Mutating a nanobody against a YjbQ family protein

The target is a YjbQ family protein from Anaerolineae, possibly a single domain of it: MVVTQEFHLSTEGYCDIHNITEAVAAAVQASGLNQGIATVFTPSATSAITTVEYESGMLADFEDFFERVAAQAWEYKHNQRWHDGNGFSHVRAALLGPSLSVPFTNKRLMLGTWQQIVFIDFDNRRRSRKVIIQLIGD

The starting nanobody, numbered sequentially along its chain, is: DVQLVESGGGVVQPGGSLRLSCVASGYISSFSSMGWYRQAPGKEREKVAHIYWGGTETYADSAKGRFTISRDESKNTVYLQMNSLRPEDTAAYYCRARFRSLIGIYWGQGTLVTVSS

All structures and outcomes here come from computation, so they are plausible predictions that no measurement has confirmed.

1. We begin with S33R + T58R, which is predicted to destabilize the complex. These mutations put long, positive side chains into CDR1 and CDR2. Neither the variant nor the starting design, our baseline, docks convincingly, so we have no contacts to explain why.

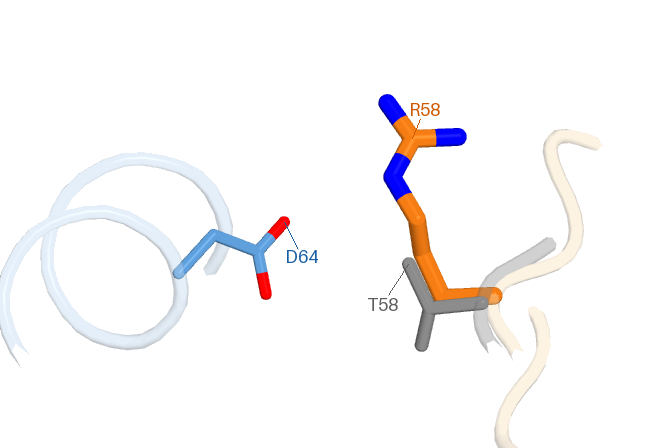
T58R near target D64, with the old binder overlaid on the new pose; close-ups show old side chains in gray, new ones in orange and target residues in blue. In every panel, a dashed line is a polar contact in that particular model; only those that persist from model to model count as bonds in the text.

2. With R100L + S101V, the modelled interaction gets weaker. CDR3 trades a charge and a hydroxyl for two hydrophobic groups, and the nanobody's placement remains uncertain.

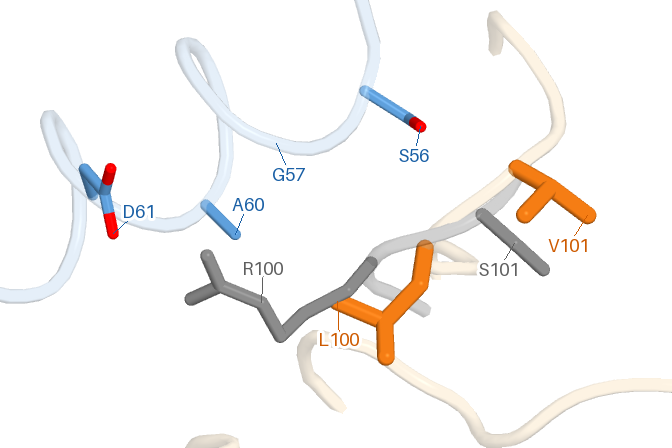
R100L + S101V with target S56, G57, A60 and D61.

3. Y59I + I103L leaves predicted stability about where it was. CDR2 loses a ring and CDR3 swaps one aliphatic shape for another, still without a reliable pose. We keep the baseline.

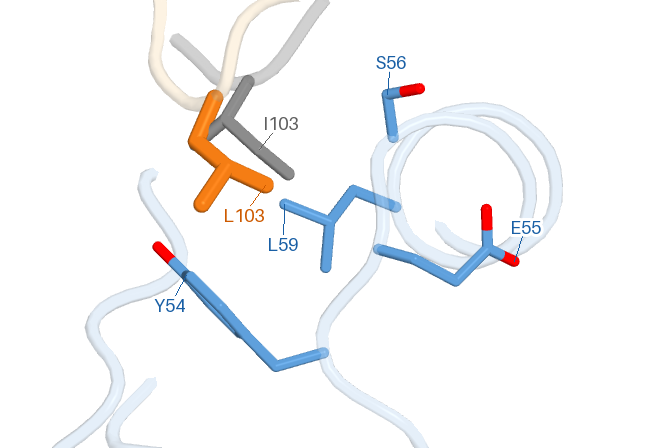
I103L with target Y54, E55, S56 and L59.

4. Next comes S33R + I103G, and the complex is predicted to be less stable. Arginine returns to CDR1, while glycine removes a CDR3 side chain and may loosen that loop. There are no dependable contacts to test that idea against.

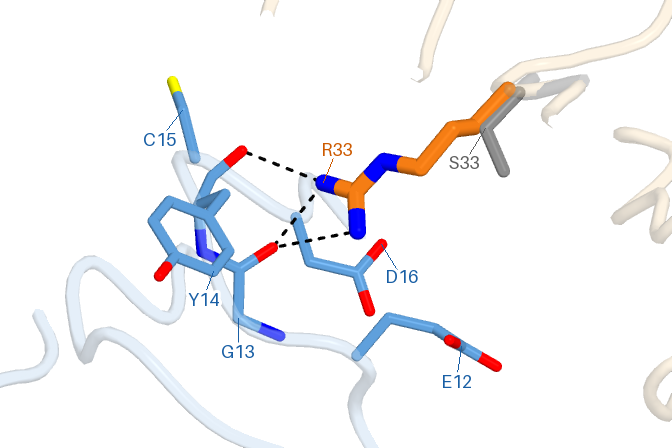
S33R beside target E12 through D16, with the old binder overlaid on the new pose.

5. S32D + R96S weakens the modelled interaction. Adding an acid to CDR1 and removing a base from CDR3 makes the nanobody more negative, but with the docking unresolved, the cause stays open.

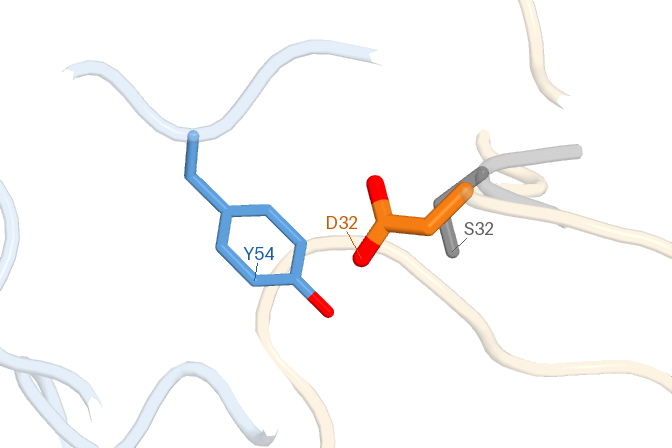
S32D with target Y54.

6. For Y52W + F99Y, predicted stability hardly moves. Both positions, in CDR2 and CDR3 respectively, stay aromatic, and no clear binding mode emerges.

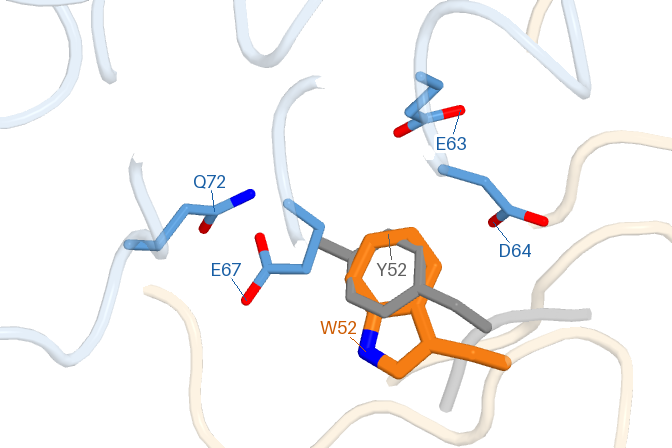
Y52W with target E63, D64, E67 and Q72.

7. S32A + G54S is predicted to stabilize the complex, and it becomes our baseline. We now have a credible pose. In CDR2, S54 hydrogen-bonds to target R68 and, through its backbone, to target D64, while A32 in CDR1 only grazes target A60. The new hydroxyl may help anchor the loop on this charged helical surface, though we cannot separate the two mutations.

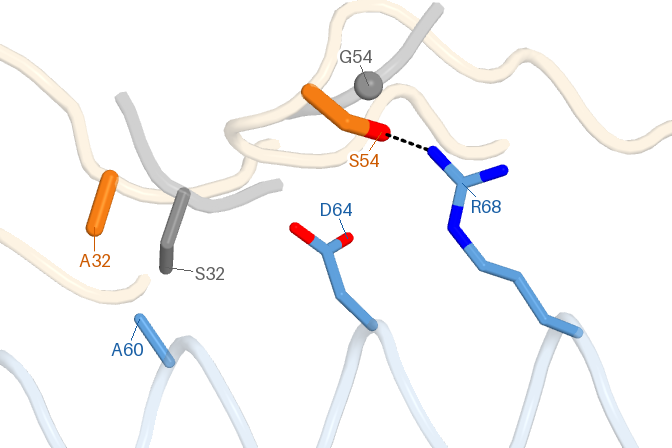
S32A + G54S with target A60, D64 and R68.

8. Y52R + L102S makes the modelled interaction much weaker, and the pose becomes unreliable. In the baseline, binder Y52 lies against target E63, D64 and E67 and hydrogen-bonds to E67 and Q72, whereas binder L102 just brushes target S56. Arginine might seem suited to those acids, but losing the ring's broad contact probably costs more than the charge offers.

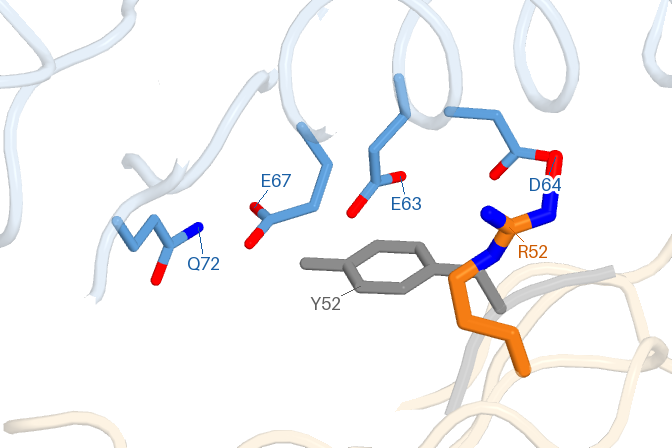
Y52R with target E63, D64, E67 and Q72.

9. Y52D + R96K is predicted to destabilize the complex. Binder D52 loses tyrosine's hydrogen bonds and sits against target D64, where like charges probably repel. Binder R96 bonded to the backbone of target G13 and Y14; lysine keeps the Y14 bond and adds a salt bridge to target E63. Other contacts shift too, and binder S33 loses its hydrogen bond to E63.

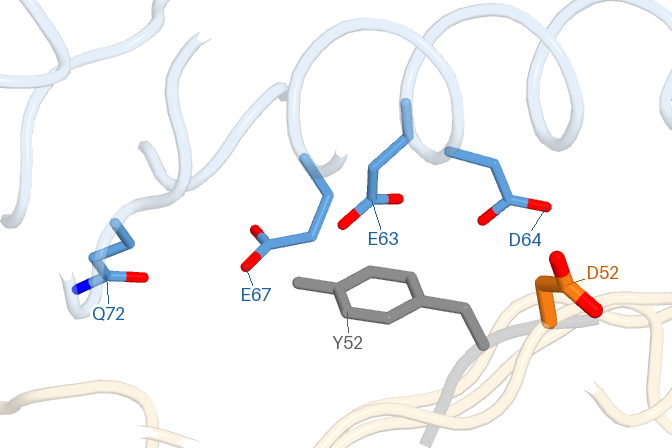
Y52D with target E63, D64, E67 and Q72.

10. With S33Y + S101Q, we see a large predicted destabilization and no trustworthy pose. Binder S33 had a hydrogen bond to target E63, and binder S101 lightly touched target S56. Both replacements are larger, and tyrosine may not fit where serine made that bond.

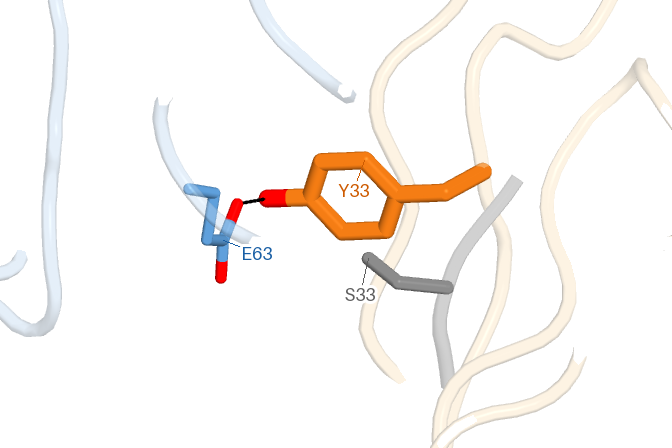
S33Y with target E63.

11. W53V + I105L makes the modelled interaction much stronger, so we carry both forward in the baseline. Binder W53 rested on target A60, and the smaller valine reaches both A60 and D64, perhaps letting CDR2 sit more snugly on the helix. In CDR3, leucine meets target D16 just as isoleucine did. The visible change is at position 53, but either mutation could contribute.

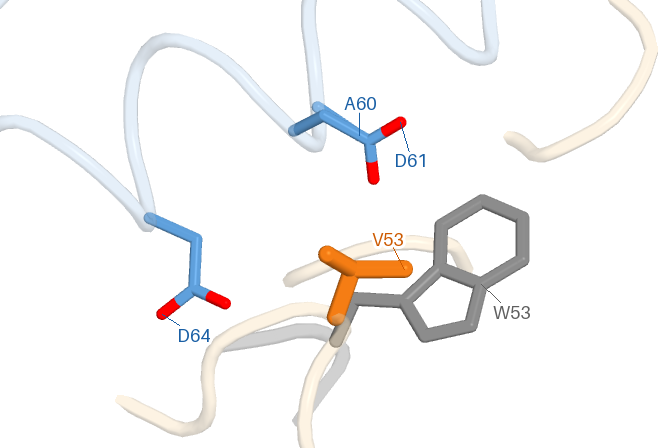
W53V with target A60, D61 and D64.

12. Y52R + R96L is predicted to destabilize the complex severely, and the docking becomes uncertain. We again give up the tyrosine ring on the target's acidic helix. Leucine also cannot reproduce binder R96's hydrogen bond to the target Y14 backbone, or the salt bridge it now makes with target E63.

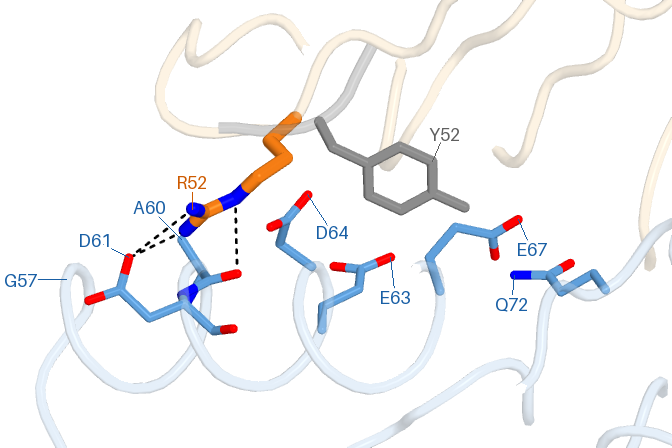
Y52R with target residues including E63, D64, E67 and Q72.

13. Under S54D + I103G, the modelled interaction weakens sharply, leaving no dependable pose. Binder S54 was hydrogen-bonded to target D64 and R68, and an aspartate there may be repelled by D64. Glycine, meanwhile, removes the side chain that binder I103 laid against target Y54, E55 and S56.

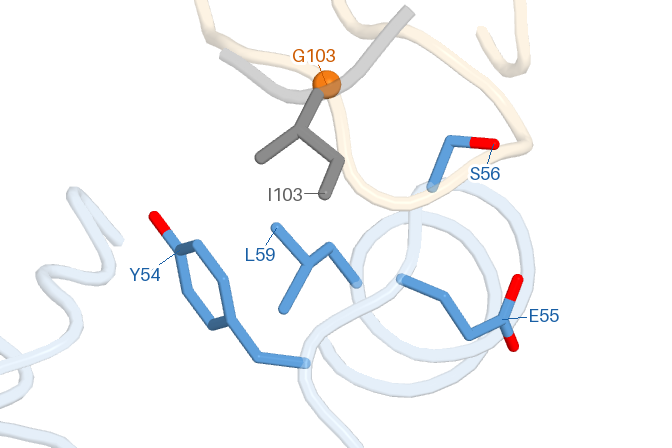
I103G with target Y54, E55, S56 and L59, the variant overlaid on the earlier design's pose.

14. T58L + S101T gives a much less stable predicted complex. Yet binder position 58 still rests on target E67, position 101 still skims target S56, and framework K47 even gains contacts with target Y14 and Q72. The contacts do not explain this loss.

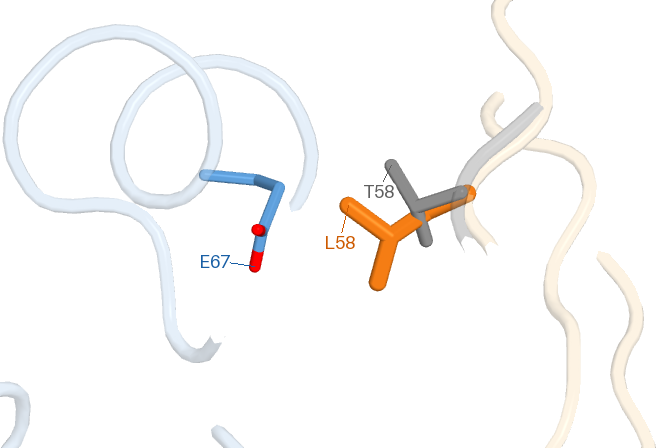
T58L with target E67.

15. For V53H + R96D, the modelled interaction is far weaker and the nanobody has no settled placement. Histidine puts a polar ring where valine fitted against target A60 and D64. Aspartate reverses the charge that paired with target E63, plausibly turning attraction into repulsion.

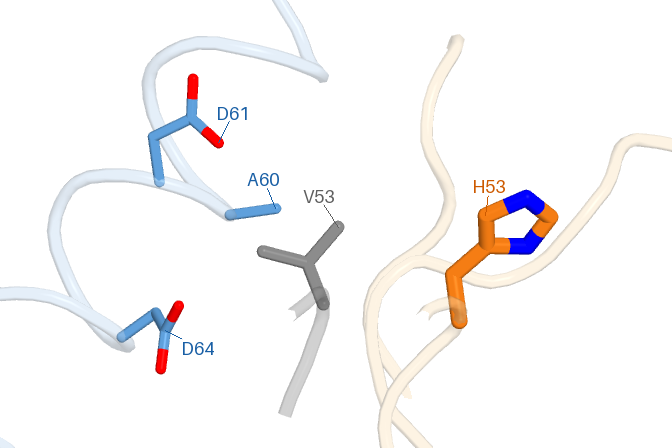
V53H with target A60, D61 and D64, the variant overlaid on the earlier design's pose.

16. E57I + I103T is predicted to stabilize the complex and becomes the baseline. Binder position 57 has no persistent target contact before or after. T103 keeps isoleucine's contacts with target Y54 and E55 and exchanges S56 for L59, which binder R98 stops touching. A smaller, partly polar side chain may suit this spot, and removing an acid may help against an acidic surface, but both are inferences.

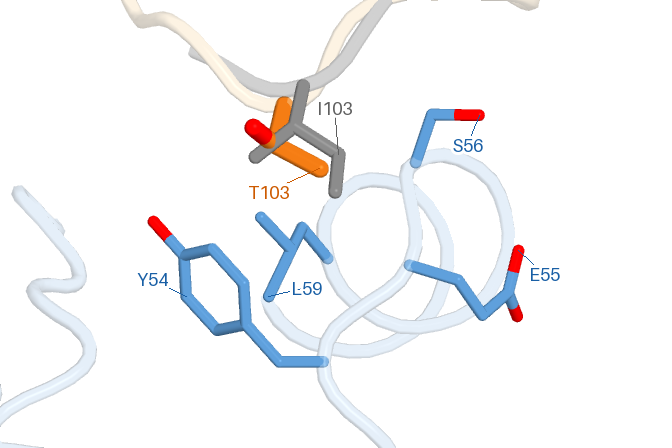
I103T with target Y54, E55, S56 and L59.

17. With Y52L + L102R, the modelled interaction gets weaker. Binder L52 still touches target D64 and E67, but loses tyrosine's contact with E63 and its hydrogen bond to E67. Binder S54 loses its backbone bond to D64 and binder T58 leaves E67, although binder H50 gains a bond to E63. Position 102 stays marginal at target S56, so the missing tyrosine is the likelier cause.

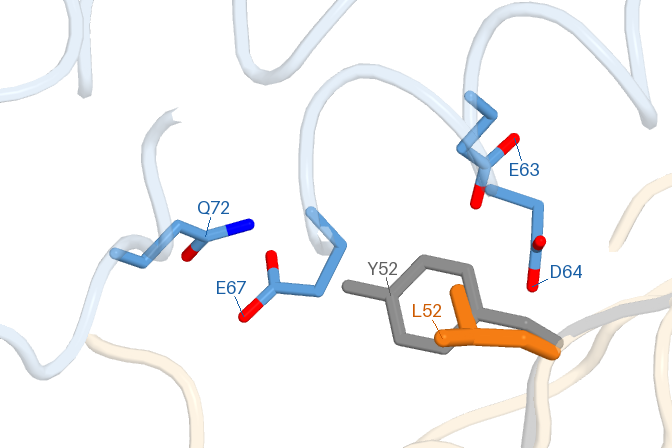
Y52L with target E63, D64, E67 and Q72.

18. R96H + T103R is predicted to destabilize the complex greatly. Binder H96 only grazes target Y14 and E63, losing arginine's hydrogen bond and salt bridge. Binder R103 stays against target Y54 and E55 and bonds to the Y54 backbone, but leaves L59. Binder S54 also loses its backbone bond to target D64, and small gains elsewhere apparently do not compensate.

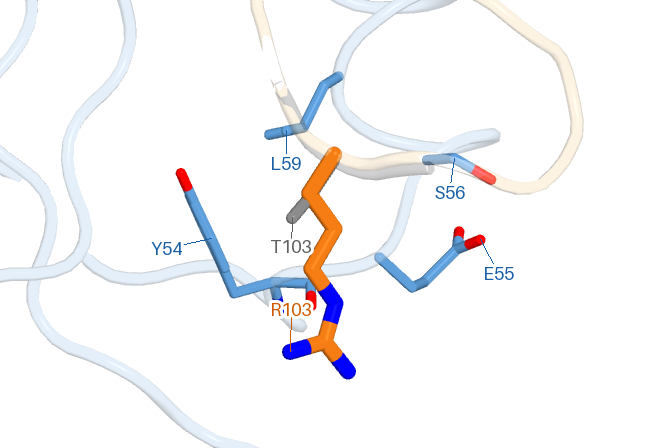
T103R with target Y54, E55, S56 and L59.

The best design is therefore variant 16, which carries S32A + E57I + W53V + G54S + I103T + I105L and is predicted to form a far more stable complex than the start: DVQLVESGGGVVQPGGSLRLSCVASGYISSFASMGWYRQAPGKEREKVAHIYVSGTITYADSAKGRFTISRDESKNTVYLQMNSLRPEDTAAYYCRARFRSLTGLYWGQGTLVTVSS

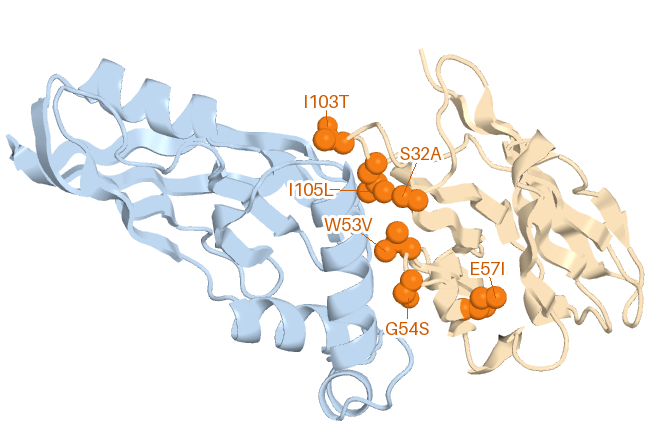
The final complex, with the target in pale blue, the binder in pale orange and the side chains that differ from the start as orange spheres.

So what does this target want? Mutations always came in pairs, so each preference is an inference. Along the acidic helix, from A60 to E67, the predictions favor a binder tyrosine at 52 for packing and hydrogen bonding, a compact valine at 53, and small serines at 33 and 54 that bond to target E63 and D64.

They also favor well-placed positive charges. Binder R96 and R98 both form salt bridges with target E63 while bonding to the backbone of target Y14 and C15, respectively. Elsewhere in CDR3, threonine at 103 suits target Y54, E55 and L59, and leucine at 105 covers target D16. The framework contributes as well: Y37 and W107 lie against target Y14, K47 pairs with target E67, and E44 with target R125.

The predictions argue against acids at binder positions 52, 54 and 96, bulky residues at 33, glycine at 103, and giving up Y52 or R96. Nor is extra positive charge enough, since every variant that introduced an arginine had a weaker modelled interaction.